# Tuning a minibinder against a bacterial aminopeptidase

The target is an aminopeptidase from Gammaproteobacteria, and the chain used here may be just one domain of it.

Target sequence: MTLLASLRGWLKAQQLDAVLLSSRQNKQPHLGISTGSGYVVISRESAHILVDSRYYADVEARTQGYQLHLLDATNTLTTIVNQIIADEQLQTLGFEGQQVSWGNRAPLAV

Its site includes a helix, a neighboring strand and the loops around them. An 81-residue minibinder approaches this surface with its own strands.

Starting binder sequence: SFRFAADGPGFEVEEDGDNLNVAMAVRTKSGRAQLLMLRVSRSASDDEIRAAFDRLAAENPNVDRASVRRRAEAFLRLLRQ

Structure prediction before any mutation:
């Protein structure tokens, strides 16, 4: 089972439309690098990577099947994520817990 | 120092010197999610934090104000653990 298929199975089990990943541990399998910056958003139907110009080309070269978004002064976390929410009509967005690794705990949803 | 429990209210917090950049999901008046972000001082009092969330709600009239206020109280519980 692929990484995305496993994560989407988890989303379905939690009744979440999407999750925002910010931890190095949960981002690394998607990015192919370890970084304290940047984000990953996985919905039931789409996969998104948000990284700044320092990492964009490297991540683009290492990844397939993700929509890449450049983070900068005008393309911020909230701007990009709220557009994803609007485009896919997402009702819920999960977050990582500080003390919880991906896959074994339900993040809190709004 | 801050701690985030797994059963907490779902915040993404970035520390930036004396400030915190805080992201959270709230409900819009139409019932959808929306991600909001605000910046608060590490030294802010509970009342200053509540006021910051009230300003955030005022700046985003499409969001449910009660949802933002619930986020404020959840954030204070998380911050003061």
């Amino acid at each position: 089972m692929t990484l995305l298929a496993s994560l989407r199975g988890w989303l379905k089990a939690q009744q979440l439309d999407a999750v925002l990943l910010s931890s190095r541990q949960n981002k690394q399998p998607h990015l192919g690098i370890s970084t304290g910056s940047g984000y990953v958003v996985i919905s039931r139907e789409s996969a998104h990577i948000l990284v700044d110009s320092r990492y964009y080309a490297d991540v683009e070269a290492r990844t397939q099947g993700y929509q890449l978004h450049l983070l900068d002064a005008t393309n911020t976390l909230t701007t990009i994520v709220n557009q994803i929410i609007a485009d896919e009509q997402l009702q819920t967005l999960g977050f990582e817990g500080q003390q919880v690794s991906w896959g074994n705990r339900a993040p809190l949803a709004v | 120092s801050f701690r985030f429990a797994a059963d907490g209210p779902g915040f993404e917090v970035e520390e930036d010197g004396d400030n915190l950049n805080v992201a959270m999901a709230v409900r819009t008046k139409s019932g959808r999610a929306q991600l909001l972000m605000l910046r608060v001082s590490r030294s802010a009092s509970d009342d200053e934090i509540r006021a910051a969330f009230d300003r955030l709600a005022a700046e985003n009239p499409n969001v449910d104000r009660a949802s933002v206020r619930r986020r404020a109280e959840a954030f204070l519980r998380l911050l003061r653990q």

Every structure and outcome here is a computed prediction, and no binding has been measured. Each mutant makes one or more changes to the binder, starting from the best design so far.

## The binder strands around the target's Phe95

The first mutant changes Glu12 to Pro, Val26 to Ile and Arg32 to Lys. Glu12, on strand 2, hydrogen-bonds to the target's Ser22 and rests against its Phe95. Val26, on strand 3, grazes target Val110, and Arg32, on strand 4, meets target Gln89. As a variant of the starting design, this is predicted to be a weaker binder, and it is dropped. No reliable placement emerges. Proline is a plausible culprit, since it lacks the backbone NH that strands use to pair.

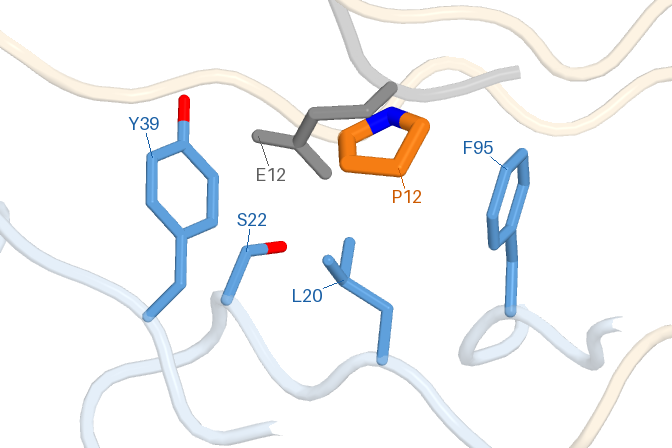
Glu12 to Pro, with the old side chain gray, the new one orange, and target Leu20, Ser22, Tyr39 and Phe95 blue. The close-ups each come from a single predicted structure, whose polar contacts are dashed; the text follows the consensus of the predictions, so the two can differ.

Phe11 to Met changes a strand 2 residue that only brushes target Phe95. There is reason to expect that this makes binding stronger, and the mutant becomes the best design so far. Met11 touches Phe95 just as lightly, but the binder shifts and its Leu35 reaches target Leu93. The more flexible side chain may let the sheet settle better.

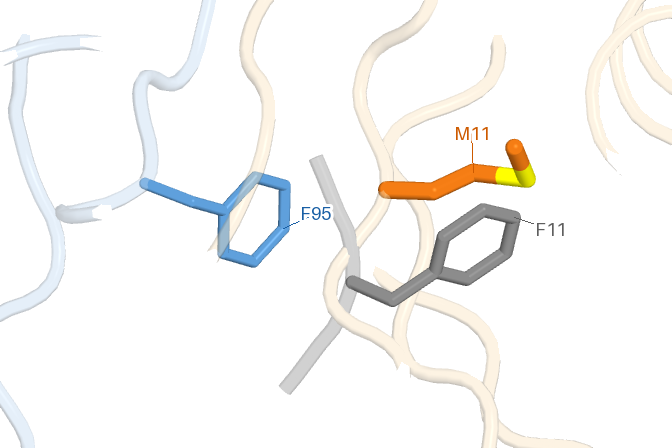
Phe11 to Met beside target Phe95.

The next mutant combines Arg3 to Gly, Glu15 to Gly, Arg32 to Lys and Leu35 to Val. Arg3, on strand 1, skims target Phe95 and Gly97, Glu15 has no steady partner, and Arg32 meets target Ala86 and Gln89. Leu35, on strand 4, nestles among target Leu77, Thr78, Val81, Leu93 and Phe95, its backbone hydrogen-bonded to Asn82. This variant probably binds far worse, according to the prediction, and is discarded. Its position is uncertain. Valine may underfill that largely nonpolar patch, and the glycines may loosen the sheet.

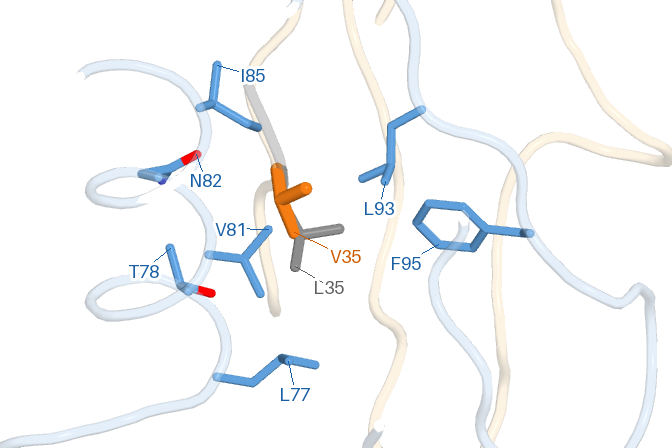
Leu35 to Val among target Leu77, Thr78, Val81, Asn82, Leu93 and Phe95.

Glu14 to Pro alters a strand 2 residue with no lasting target contact. With it introduced, predicted affinity falls, so Glu14 stays. Pro14 also lacks a partner, but the binder moves and its Glu12 leaves target Phe95. Proline probably distorts the strand.

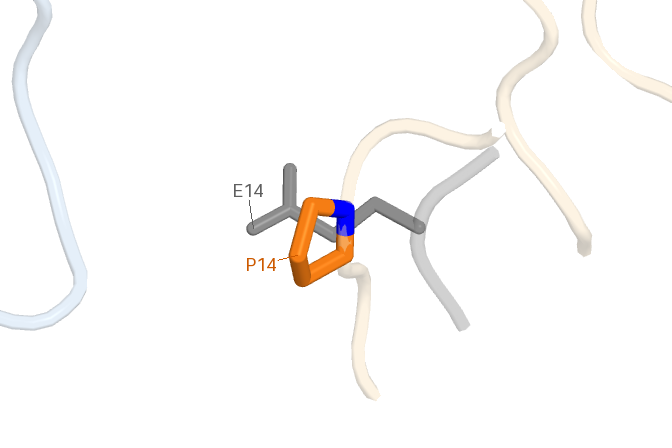
Glu14 to Pro, with the old binder laid onto the new pose and no target residue near enough to draw.

## Along the target's helix and across the binder's sheet

Gln34 to Thr shortens a strand 4 side chain lying against Asn82 of the target's helix. What happens to modelled binding is that it goes down sharply, and the change is rejected. The mutant finds no convincing pose. Threonine generally suits strands, so the likelier trouble is its short reach or its branching near the backbone.

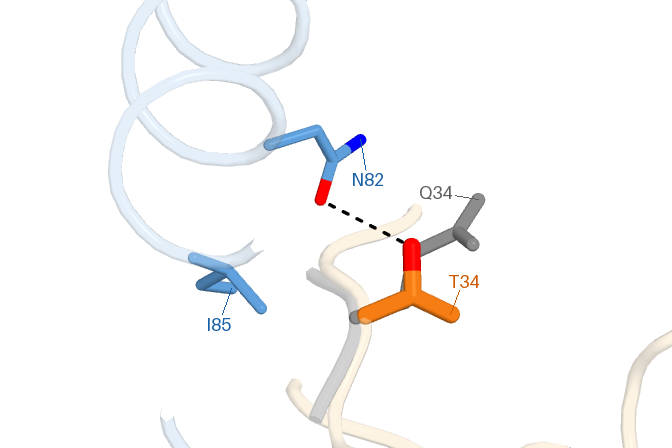
Gln34 to Thr near target Asn82 and Ile85.

Another mutant joins Phe4 to Thr, Val13 to Trp, Ala33 to Tyr and Gln34 to Met. Phe4 contacts target Leu16 and Gly94, Val13 has no regular partner, and Gln34 meets target Asn82. Ala33, on strand 4, sits against target Ile85, Gln91 and Thr92 and shares a backbone hydrogen bond with Leu90. As a variant of the best design so far, this is a much weaker predicted binder, and it is set aside. It cannot be placed confidently. Tyrosine may crowd the closely paired backbones, though any of the four changes could contribute.

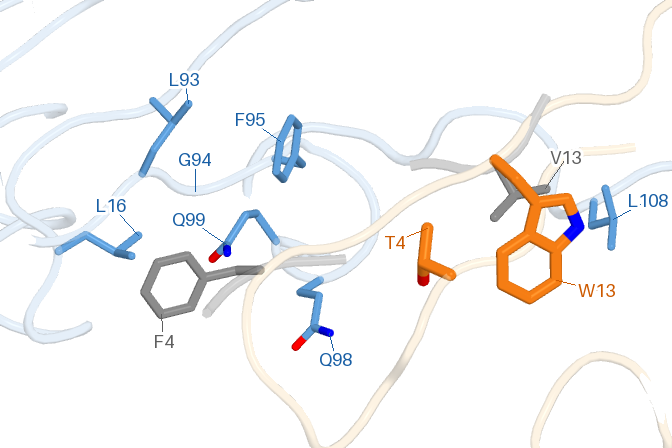
Phe4 to Thr and Val13 to Trp, laid onto the earlier design's pose, near target Leu16, Gly94, Phe95 and Leu108.

## The binder's first two strands

Glu15 to Tyr puts a ring at a strand 2 position without steady target contact. There is reason to expect binding that is neither stronger nor weaker, so Glu15 remains. The binder shifts and Tyr15 leans on target Arg105. An added contact need not bring a net gain.

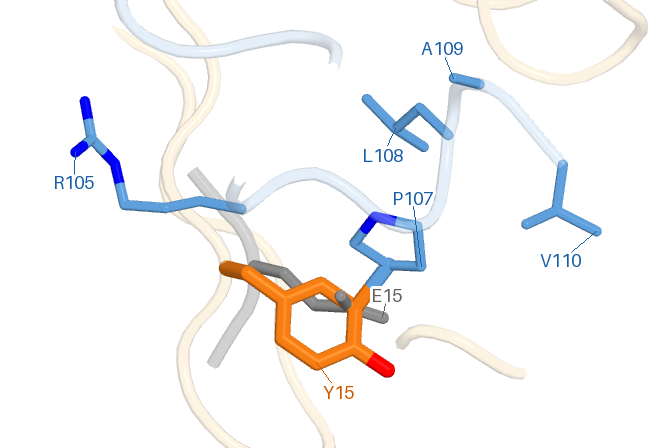
Glu15 to Tyr near target Arg105, Pro107 and Leu108.

Ala5 to Phe enlarges a strand 1 residue that also has no consistent partner. The variant probably binds worse, by the prediction, and is not kept. Phe5 only grazes target Leu16 in a shifted pose, so its bulk may displace the binder for little return.

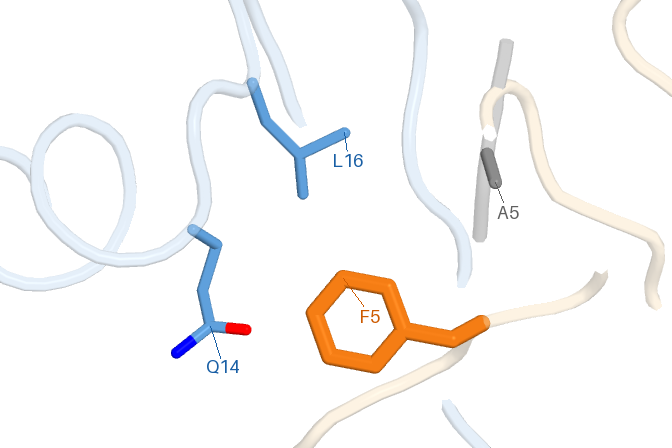
Ala5 to Phe near target Gln14 and Leu16, with the old binder laid onto the new pose.

Glu12 to Val replaces the side chain resting on target Phe95. With valine introduced, computed affinity falls, and Glu12 is retained. Val12 touches target Ser22 and Phe95, and binder Glu14 gains a hydrogen bond to target Tyr39. However, the binder moves, parting its Ala33 from target Ile85 and its Leu35 from target Leu93. Those strand 4 losses may outweigh the gains.

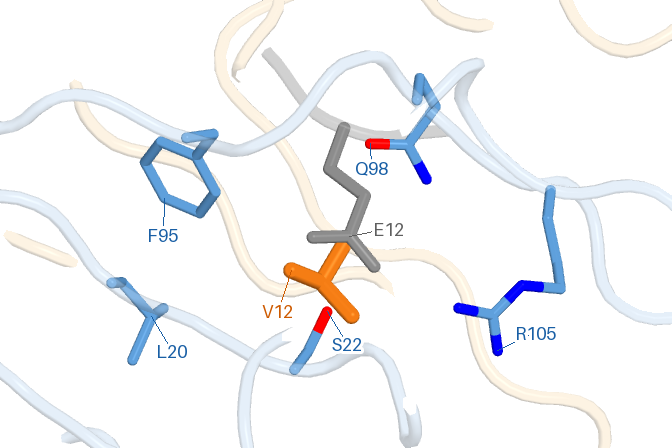
Glu12 to Val near target Leu20, Ser22 and Phe95.

## The binder's loops and the patch at target Leu77

Phe2 to Tyr, Ala23 to Leu and Met37 to Glu come together. Phe2, in a loop, lies on target Phe95 and Glu96. Ala23, on strand 3, also meets Phe95, and Met37, on strand 4, covers target Leu77 and Thr78. What happens to predicted binding is that it goes up, making this the best design so far. Tyr2 now contacts target Leu3, Leu7 and Asn26 and hydrogen-bonds to His30. Leu23 reaches target Leu77, Glu37 keeps only target Thr78, and binder Leu35 loses target Leu93. Leucine may take over methionine's nonpolar role at Leu77, but the credit cannot be divided.

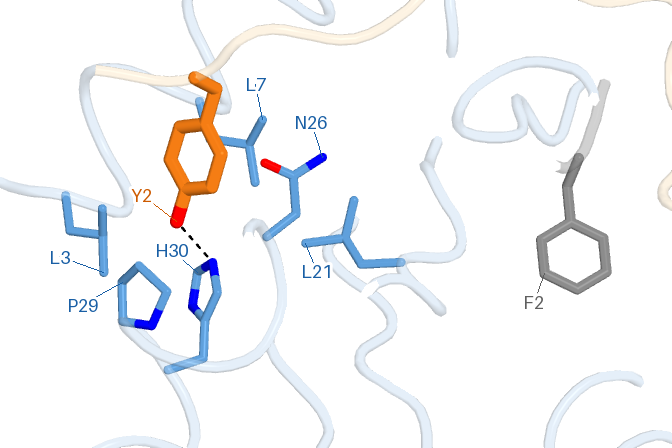
Phe2 to Tyr near target Leu3, Leu7, Asn26 and His30, with the old binder laid onto the new pose.

The following mutant makes the loop changes Asp7 to Pro, Pro9 to Val and Gly10 to Pro, plus Ala58 to Asp in a helix. Of these, only Gly10 reaches the target, brushing Phe95. As a variant of the best design so far, it is a stronger predicted binder, and all four changes carry forward. The pose shifts, Pro10 presses on target Phe95, and binder Tyr2 leaves target Leu7 and Asn26. A stiffer loop with a nonpolar ring against Phe95 may help, although no change is isolated.

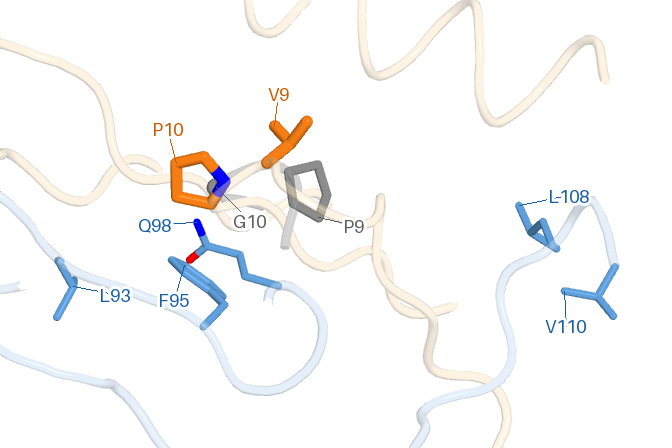
Gly10 to Pro and Pro9 to Val near target Leu93, Phe95, Gln98 and Leu108.

## Binder strands 3 and 4 and the pairing with target Leu90

Next come Pro10 to Asp, Ala33 to Ser and Leu36 to Ile. Pro10 lies on target Phe95, Ala33 fits against target Ile85 and Thr92 while pairing with Leu90, and Leu36 skims target Thr78. There is reason to expect much weaker binding, so the mutant is dropped. Asp10 scarcely reaches Phe95, Ser33 trades alanine's contacts for a hydrogen bond to the target's Gln91 backbone, and Ile36 still skims Thr78. Binder Ala25 slides off target Leu93. Polar groups seem poorly suited to one or both of positions 10 and 33.

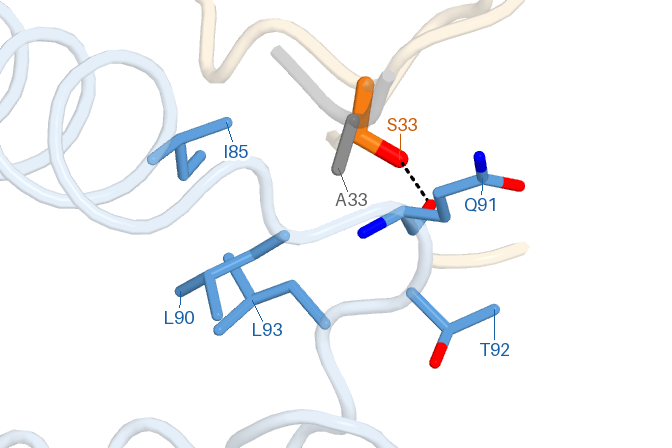
Ala33 to Ser near target Ile85, Leu90, Gln91 and Thr92.

Ala5 to Tyr, Met11 to Trp and Ala33 to Tyr add three aromatic side chains. Ala5 by now touches target Gly97, Met11 brushes target Phe95, and Ala33 sits as just described. This variant is predicted to bind far worse and is discarded. No dependable pose remains, perhaps because the rings cannot fit where the alanines do.

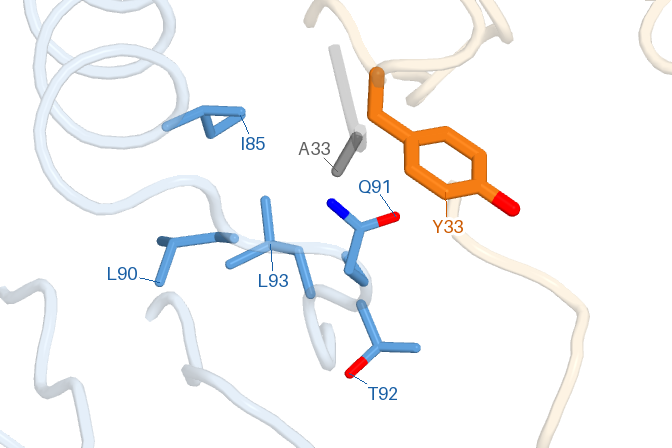
Ala33 to Tyr near target Ile85, Leu90 and Thr92.

Another mutant carries Glu15 to Ile, Arg32 to His and Ala33 to Gly. Glu15 has no steady partner, Arg32 lies along target Ala86 and Gln89, and Ala33 meets target Ile85, Thr92 and Leu90. With these introduced, modelled affinity falls steeply, and none is kept. Ile15 gains no partner, His32 holds only Gln89, and Gly33 retains just the backbone bond to Leu90. Binder Leu35 shifts away from target Leu77. Backbone pairing apparently needs side-chain packing around it.

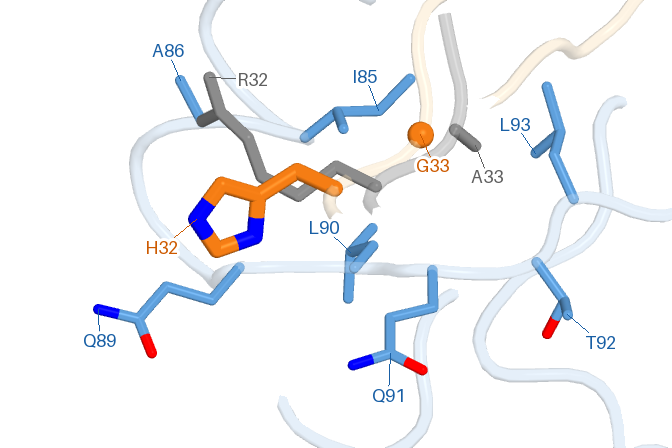
Ala33 to Gly and Arg32 to His near target Ile85, Ala86, Gln89, Leu90 and Thr92.

Phe4 to Val, Leu23 to Ala, Met24 to Phe and Leu35 to Glu are tried jointly. Phe4 now lacks a steady contact, and Met24 grazes target Phe95. Both leucines touch target Leu77 and Phe95, with Leu35 also meeting target Thr78, Val81 and Asn82. What happens to computed binding is that it goes far down, and the mutant is rejected. Its placement is unresolved. Shrinking one leucine and charging the other plausibly spoils the nonpolar core of the interface.

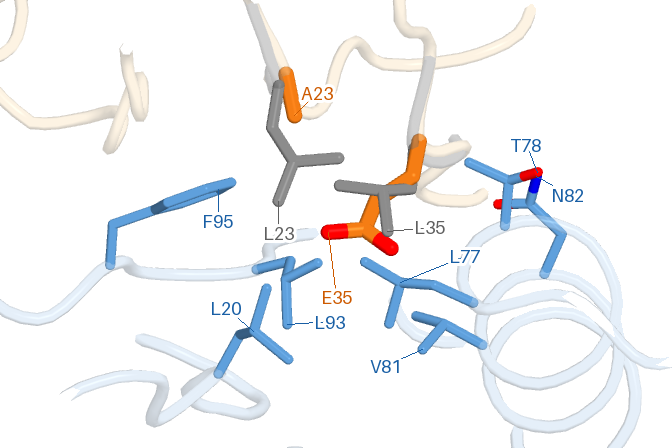
Leu35 to Glu and Leu23 to Ala, laid onto the earlier design's pose, near target Leu77, Val81 and Phe95.

Leu23 to Ala and Glu37 to Met restore two starting residues, alongside Ala25 to Pro on strand 3. Leu23 contacts target Leu77 and Phe95, Glu37 target Thr78, and Ala25 target Leu93. As a variant of the best design so far, this is expected to be a far weaker binder, and it is not kept. No trustworthy pose appears. Since an earlier design accommodates Ala23 and Met37, suspicion falls mainly on the proline.

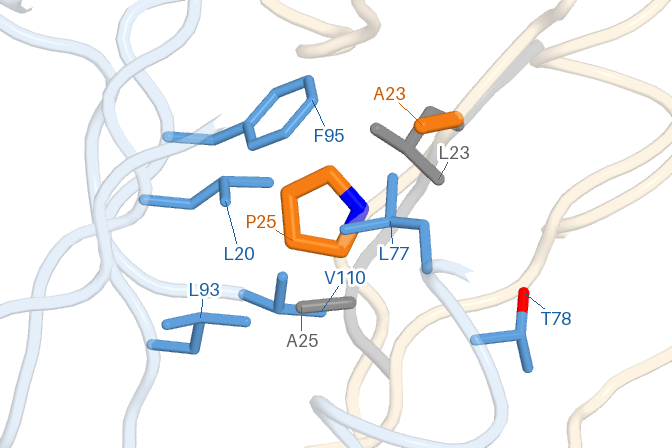
Leu23 to Ala and Ala25 to Pro near target Leu77, Leu93 and Phe95.

## The interface as a whole

The best design overall carries Phe2 to Tyr, Asp7 to Pro, Pro9 to Val, Gly10 to Pro, Phe11 to Met, Ala23 to Leu, Met37 to Glu and Ala58 to Asp. It is predicted to bind far better than the start, with a confidently modelled interface.

Final binder sequence: SYRFAAPGVPMEVEEDGDNLNVLMAVRTKSGRAQLLELRVSRSASDDEIRAAFDRLADENPNVDRASVRRRAEAFLRLLRQ

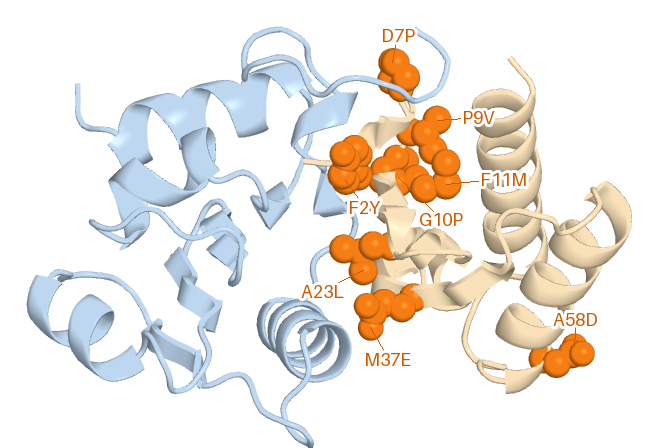
The whole final complex, with the target pale blue, the binder pale orange and side chains that differ from the start as orange spheres.

The predictions favor nonpolar cover for the target's Leu77, Val81, Leu93 and Phe95, supplied by binder Leu23, Leu35, Ala25 and the loop residue Pro10. On strand 4 they favor alanine at 33, where the backbone pairs with target Leu90, flanked by the long Arg32 and Gln34. Of these positions only 34 is tested alone, so the other preferences are less certain.

Elsewhere on the binder, they favor methionine over phenylalanine at 11, a small residue at 5, and glutamate at 12, which hydrogen-bonds to target Ser22. Binder Arg3 and Arg27 add hydrogen bonds to the target backbone at Ser22 and Gln91. The predictions argue against proline within strands, a shorter or charged residue at 35, threonine at 34, and glycine, serine or tyrosine at 33.